# Shaping a helical minibinder against a TCTP domain

A phenylalanine on one of the target's helices is the landmark of this site, where hydrophobic side chains lie beside loops rich in hydrogen-bonding groups. The target is a TCTP domain-containing protein from Valvatida, possibly one domain of it, and the binder is a 71-residue minibinder. All structures here are models, so every effect on binding is a prediction rather than a measurement.

Target sequence: MLVFLDKNFADDHKELFTDVNKFTLIDDVIYEVDGKTVTEKFDSSAVNTGANASAEEAEEGAEDGSTRGPDFVLACRLKKLDNPFSKKEYLTYLKNYLKTLDFPEDQKKELQAKIQKYMLTNVFPDKKKFAEFEQYVAEELFVDLTTQPYPMICLLNYREDTDAPYMVVFKHGCLEQKL

Starting binder: SEKEELIKEIEELIEKIREALKEKGAENFPKTARDFERVVENYEEALKKGLDVFIGIKVVLRVLLSEIEKN

The landmark is target F142, which initially meets the binder's second helix. The binder's third helix lies against target F85, E89 and their neighbors. Substitutions always refer to the binder, and each variant is built on and compared with the running best, initially the starting design.

## V39T/V53I/R62A

V39T/V53I/R62A is predicted to destabilize the complex greatly. In the starting binder, V39 rests on target F142 and L145, and V53 on T146. Binder R62 forms a salt bridge with target E89 and hydrogen bonds to the N83 and P84 backbone. Alanine can supply neither interaction, but the variant has no reliable pose and the substitutions cannot be judged separately.

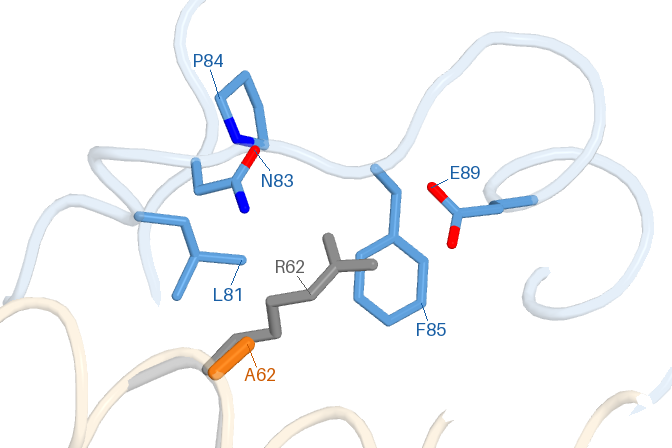
R62A overlaid on the earlier pose near target N83, P84, F85 and E89, with the old side chain gray, the new one orange and target residues blue. Each close-up shows one of several predicted models, with close polar atoms joined by dashes; the text follows the consensus of the predictions, so the two can differ.

## I55R/R62W/E67G

Computed binding goes down sharply with I55R/R62W/E67G. Binder I55 originally nestles against target T92, Y93, N96 and Y150, while E67 only grazes K79. The variant puts charge into that largely uncharged patch, gives up R62's salt bridge and adds a helix-weakening glycine. Any of these could matter, and no dependable pose emerges.

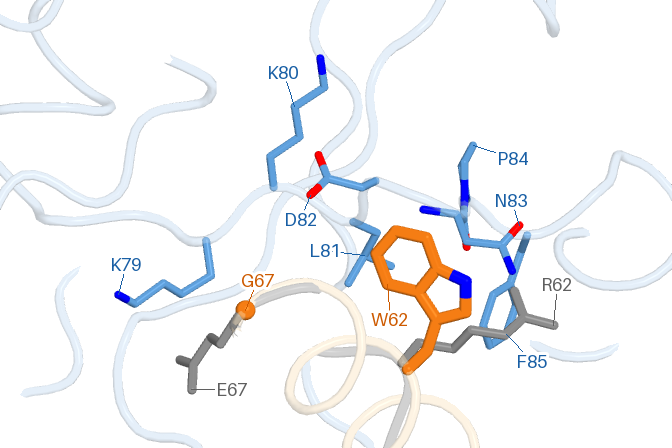
R62W and E67G overlaid on the earlier pose beside target K79 through F85.

## L64M

L64M leaves predicted affinity essentially unchanged. The methionine reaches target F142, where leucine has no steady contact. Binder V60 also gains F142 while R38 loses it, so contacts seem to be redistributed without net benefit. Leucine stays.

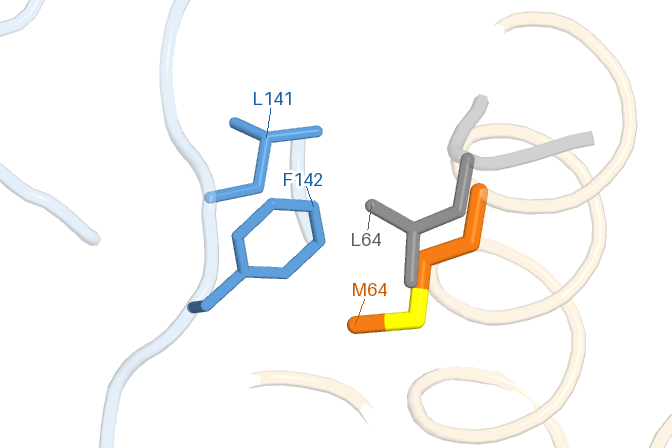
L64M with target L141 and F142.

## I57N

I57N is expected to hurt badly. Binder I57 lies against target L145, and an amide is probably a poor partner for that hydrocarbon side chain. Asparagine also favors helices less, though the uncertain pose leaves the cause open.

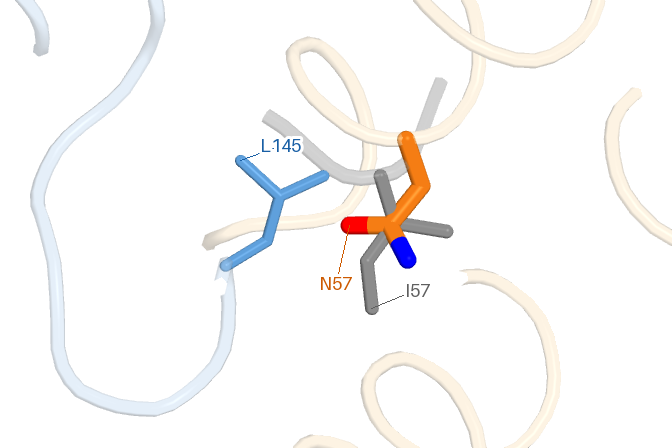
I57N with target L145.

## N42F

Predicted affinity is much lower with N42F. Binder N42 touches target L145 and T146 and donates a hydrogen bond to the L145 backbone. Phenylalanine cannot make that bond, and its rigid ring may fit poorly. The model finds no convincing arrangement.

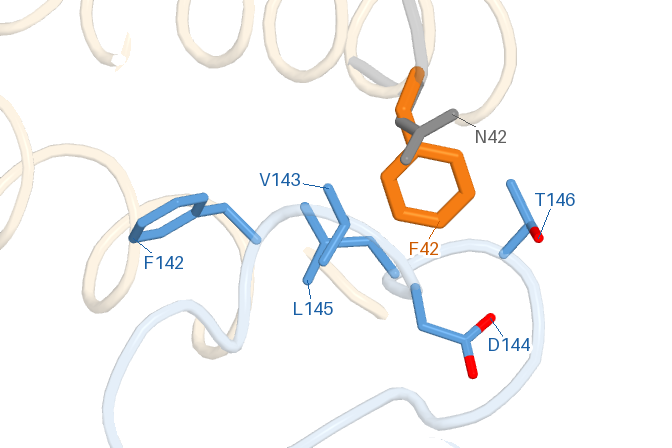
N42F beside target F142 through T146.

## I57F

I57F is computed to be unfavorable, and its pose is unresolved. Phenylalanine keeps the binder hydrophobic opposite target L145, so the result suggests that shape matters here as well as polarity.

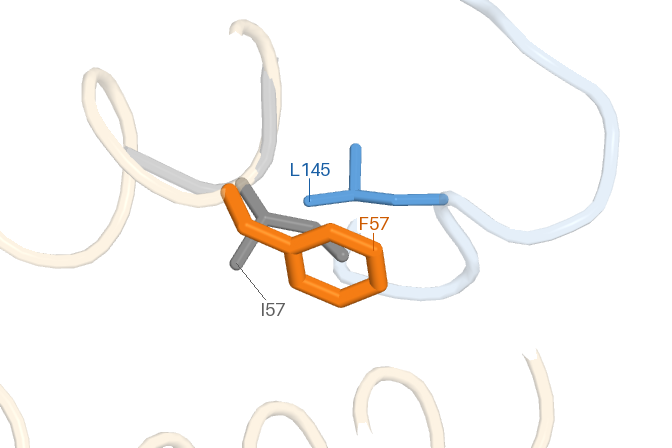
I57F with target L145.

## E2S

E2S makes no appreciable difference to computed binding. Binder E2 merely brushes target T92, and serine has no lasting contact, as suits a peripheral position. The starting design remains the running best.

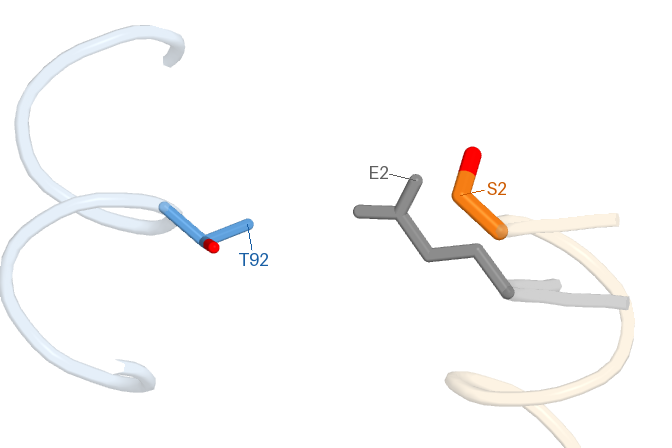
E2S with target T92.

## S66R

S66R is predicted to destabilize the complex severely. The binder's small serine sits against target D82 and hydrogen bonds to its backbone. Arginine might look attractive beside an aspartate, but it may be too long for so close an approach. No trustworthy pose is available to check this.

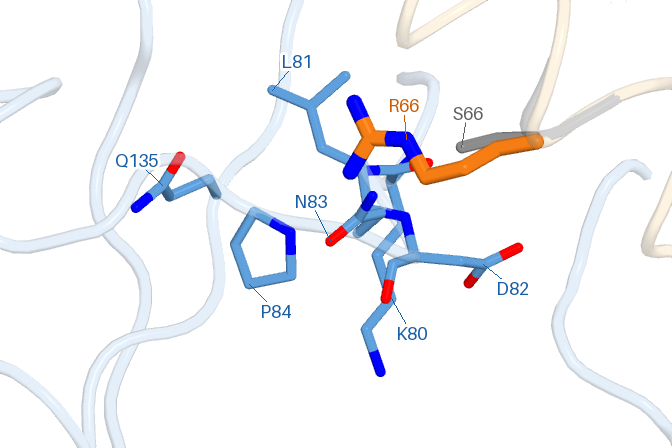
S66R overlaid on the earlier pose near target D82, N83 and P84.

## V39I

Computed binding goes down with V39I. Binder V39 fits against target F142 and L145, and isoleucine adds just one methylene group. The fit may leave little spare room, although the variant's placement is uncertain.

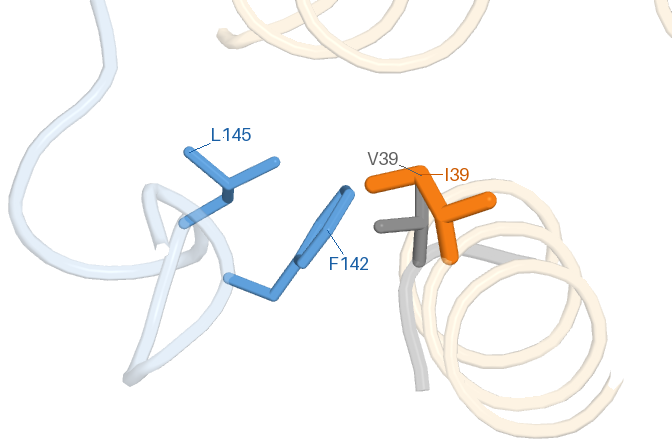
V39I with target F142 and L145.

## N42R

N42R is predicted to stabilize the complex greatly and becomes the running best. The hydrogen bond to the target L145 backbone disappears, and arginine only skims T146 and T147, so its own contacts do not explain the gain.

The binder as a whole shifts. Its D35 and R38 now meet target V143, V39 trades L145 for T146, and E9 is no longer close to the like-charged target E89. The benefit plausibly comes from this new seating, which a flexible arginine may allow more readily than a phenylalanine ring.

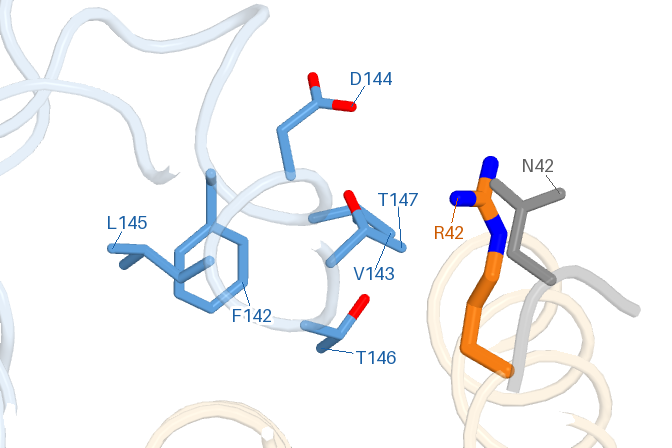
N42R beside target F142 through T147.

## I7L/G56A/V63N

Predicted affinity is higher with I7L/G56A/V63N, and all three substitutions are carried forward. Binder position 7 has no steady target contact before or after. A56 settles against target F85, which glycine only grazes, and alanine generally favors helices.

Binder N63 keeps valine's contact with target F142, adds L81 and N83, and hydrogen bonds to the D82 and N83 backbone. An amide suits a loop with accessible peptide groups. Elsewhere, binder D52 gains a hydrogen bond to target N96. Positions 56 and 63 are both plausible contributors, but neither is isolated.

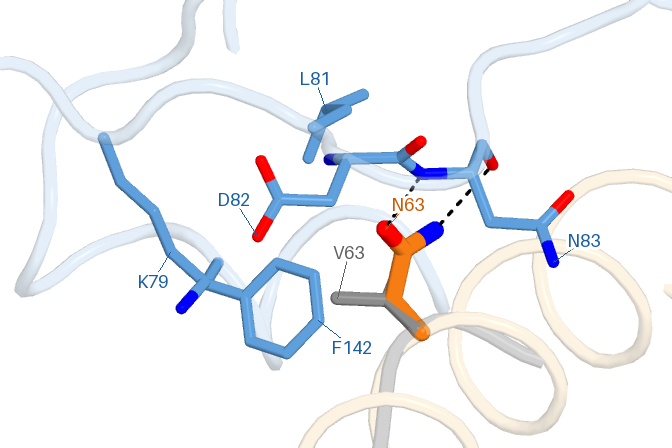
V63N with target L81, D82, N83 and F142.

## R38Q/I55V/N63T

R38Q/I55V/N63T is expected to hurt. Binder Q38 still touches target V143, but V55 keeps only E89, losing isoleucine's contacts with F85 and T92. Binder T63 retains F142 and gives up the hydrogen bonds to the target loop. That fits a useful role for asparagine, without proving it responsible.

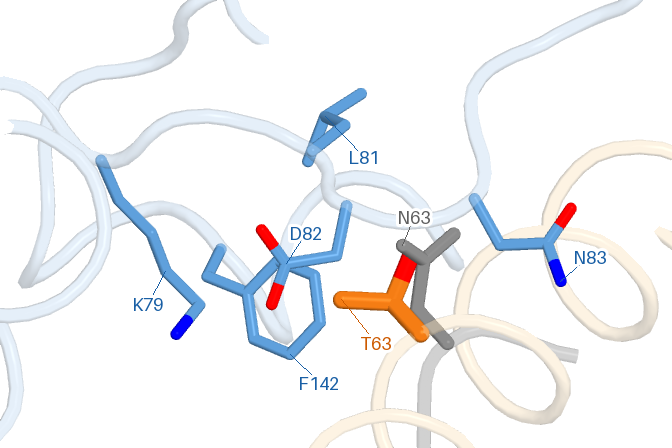
N63T with target L81, D82, N83 and F142.

## I55T

I55T is computed to be favorable and becomes the running best. Threonine loses target F85 but stays against E89 and T92, polar neighbors that may suit its hydroxyl, although no hydrogen bond appears. Nearby, binder A56 gains target Y150, V53 moves from T146 to T147, and D52 gains a backbone hydrogen bond to Q148. The smaller side chain may let this stretch settle more closely.

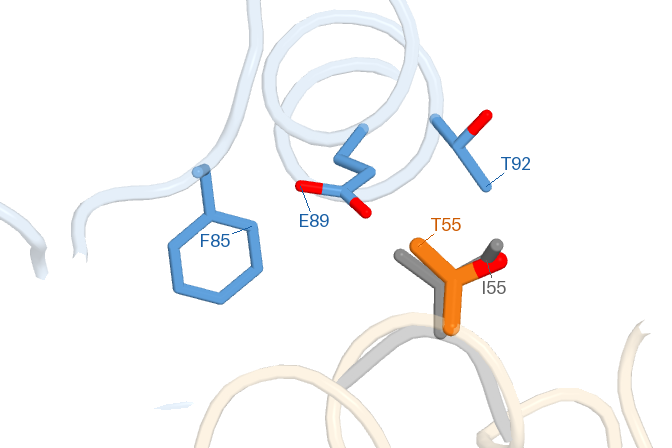
I55T with target F85, E89 and T92.

## I57T

Predicted affinity holds steady with I57T, and isoleucine is retained. Since the shift, binder position 57 faces target T146, and either side chain makes that contact. Threonine shares isoleucine's β-branched shape, which may explain the tolerance. Asparagine and phenylalanine were tried in the earlier pose, so the comparison is imperfect.

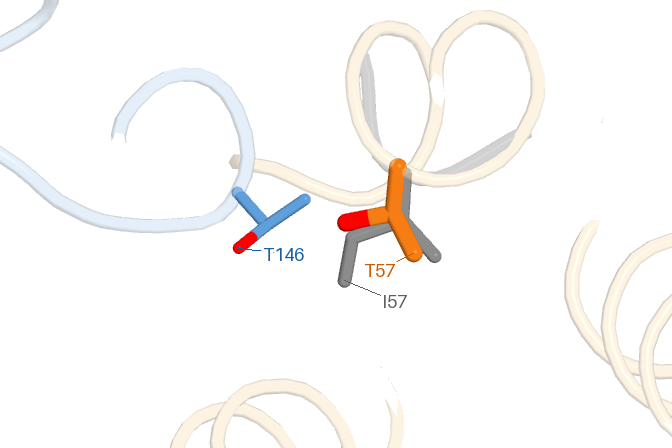
I57T with target T146.

## E15K/V59Y/R62K

Computed binding goes down steeply with E15K/V59Y/R62K. Binder position 15 stays clear of the target. Where V59 meets target F85 and E89, tyrosine spreads across L81, N83, P84, F85, F142 and L145, hydrogen bonding to the N83 backbone.

Binder K62, however, hardly reaches target N83 and loses arginine's hydrogen bonds and E89 salt bridge. Binder D52 also loses its bonds to target N96 and Q148. The ring's wider reach may come at the expense of these polar interactions, though the individual effects are unknown.

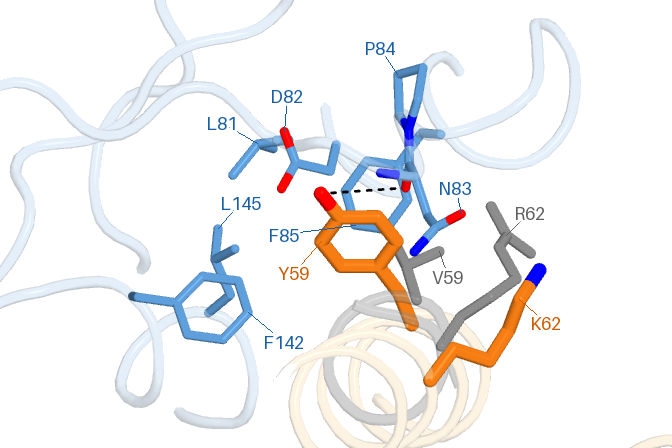
V59Y and R62K with target L81 through F85, F142 and L145.

## R42Y/E67M/K70E

R42Y/E67M/K70E is predicted to destabilize the complex. Binder Y42 keeps target T147 but exchanges T146 for V143. Binder M67 reaches target F142 at the cost of a salt bridge with K79, and E70 replaces a salt bridge to target D82 with like-charge proximity. Poorer charge pairing is a reasonable explanation, although the tyrosine may contribute.

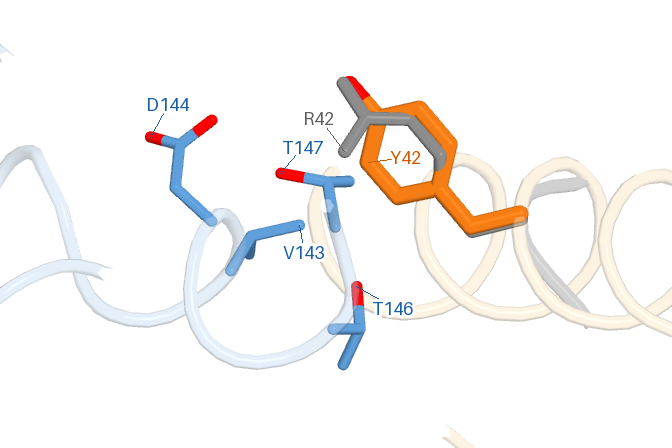
R42Y with target V143, D144, T146 and T147.

## The resulting design

The best design overall carries I7L/N42R/I55T/G56A/V63N. Its predicted affinity is much higher than the starting binder's, and its interface is modeled with confidence.

Final binder: SEKEELLKEIEELIEKIREALKEKGAENFPKTARDFERVVERYEEALKKGLDVFTAIKVVLRNLLSEIEKN

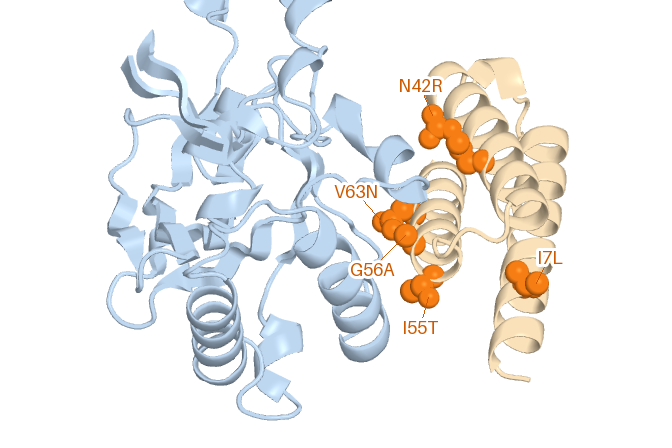
The final complex, with the target pale blue, the binder pale orange and side chains that differ from the start as orange spheres.

## What this target wants

The predictions favor compact nonpolar side chains in the middle of the interface. Binder A56 and V59 cover target F85, V60 meets F142 and L145, and V39 and I57 meet T146. Threonine is tolerated at binder position 57 and preferred to isoleucine at 55, beside target E89 and T92. Arginine at binder position 42 gives the largest predicted gain, apparently by reseating the binder.

Around this center, the favored design supplies polar partners. Binder R62, N63 and S66 hydrogen bond to the target's D82–P84 loop, and D52 to N96, Q148 and Y150. Binder K58 and R62 pair with target E89, E67 with K79, and K70 with D82.

In the starting pose, the predictions argue against isoleucine at binder position 39, phenylalanine at 42 or 57, asparagine at 57 and arginine at 66. Replacing R62 or N63, putting tyrosine at 59 and removing the charge pairs at 67 and 70 also look risky, though each was tried only alongside other substitutions.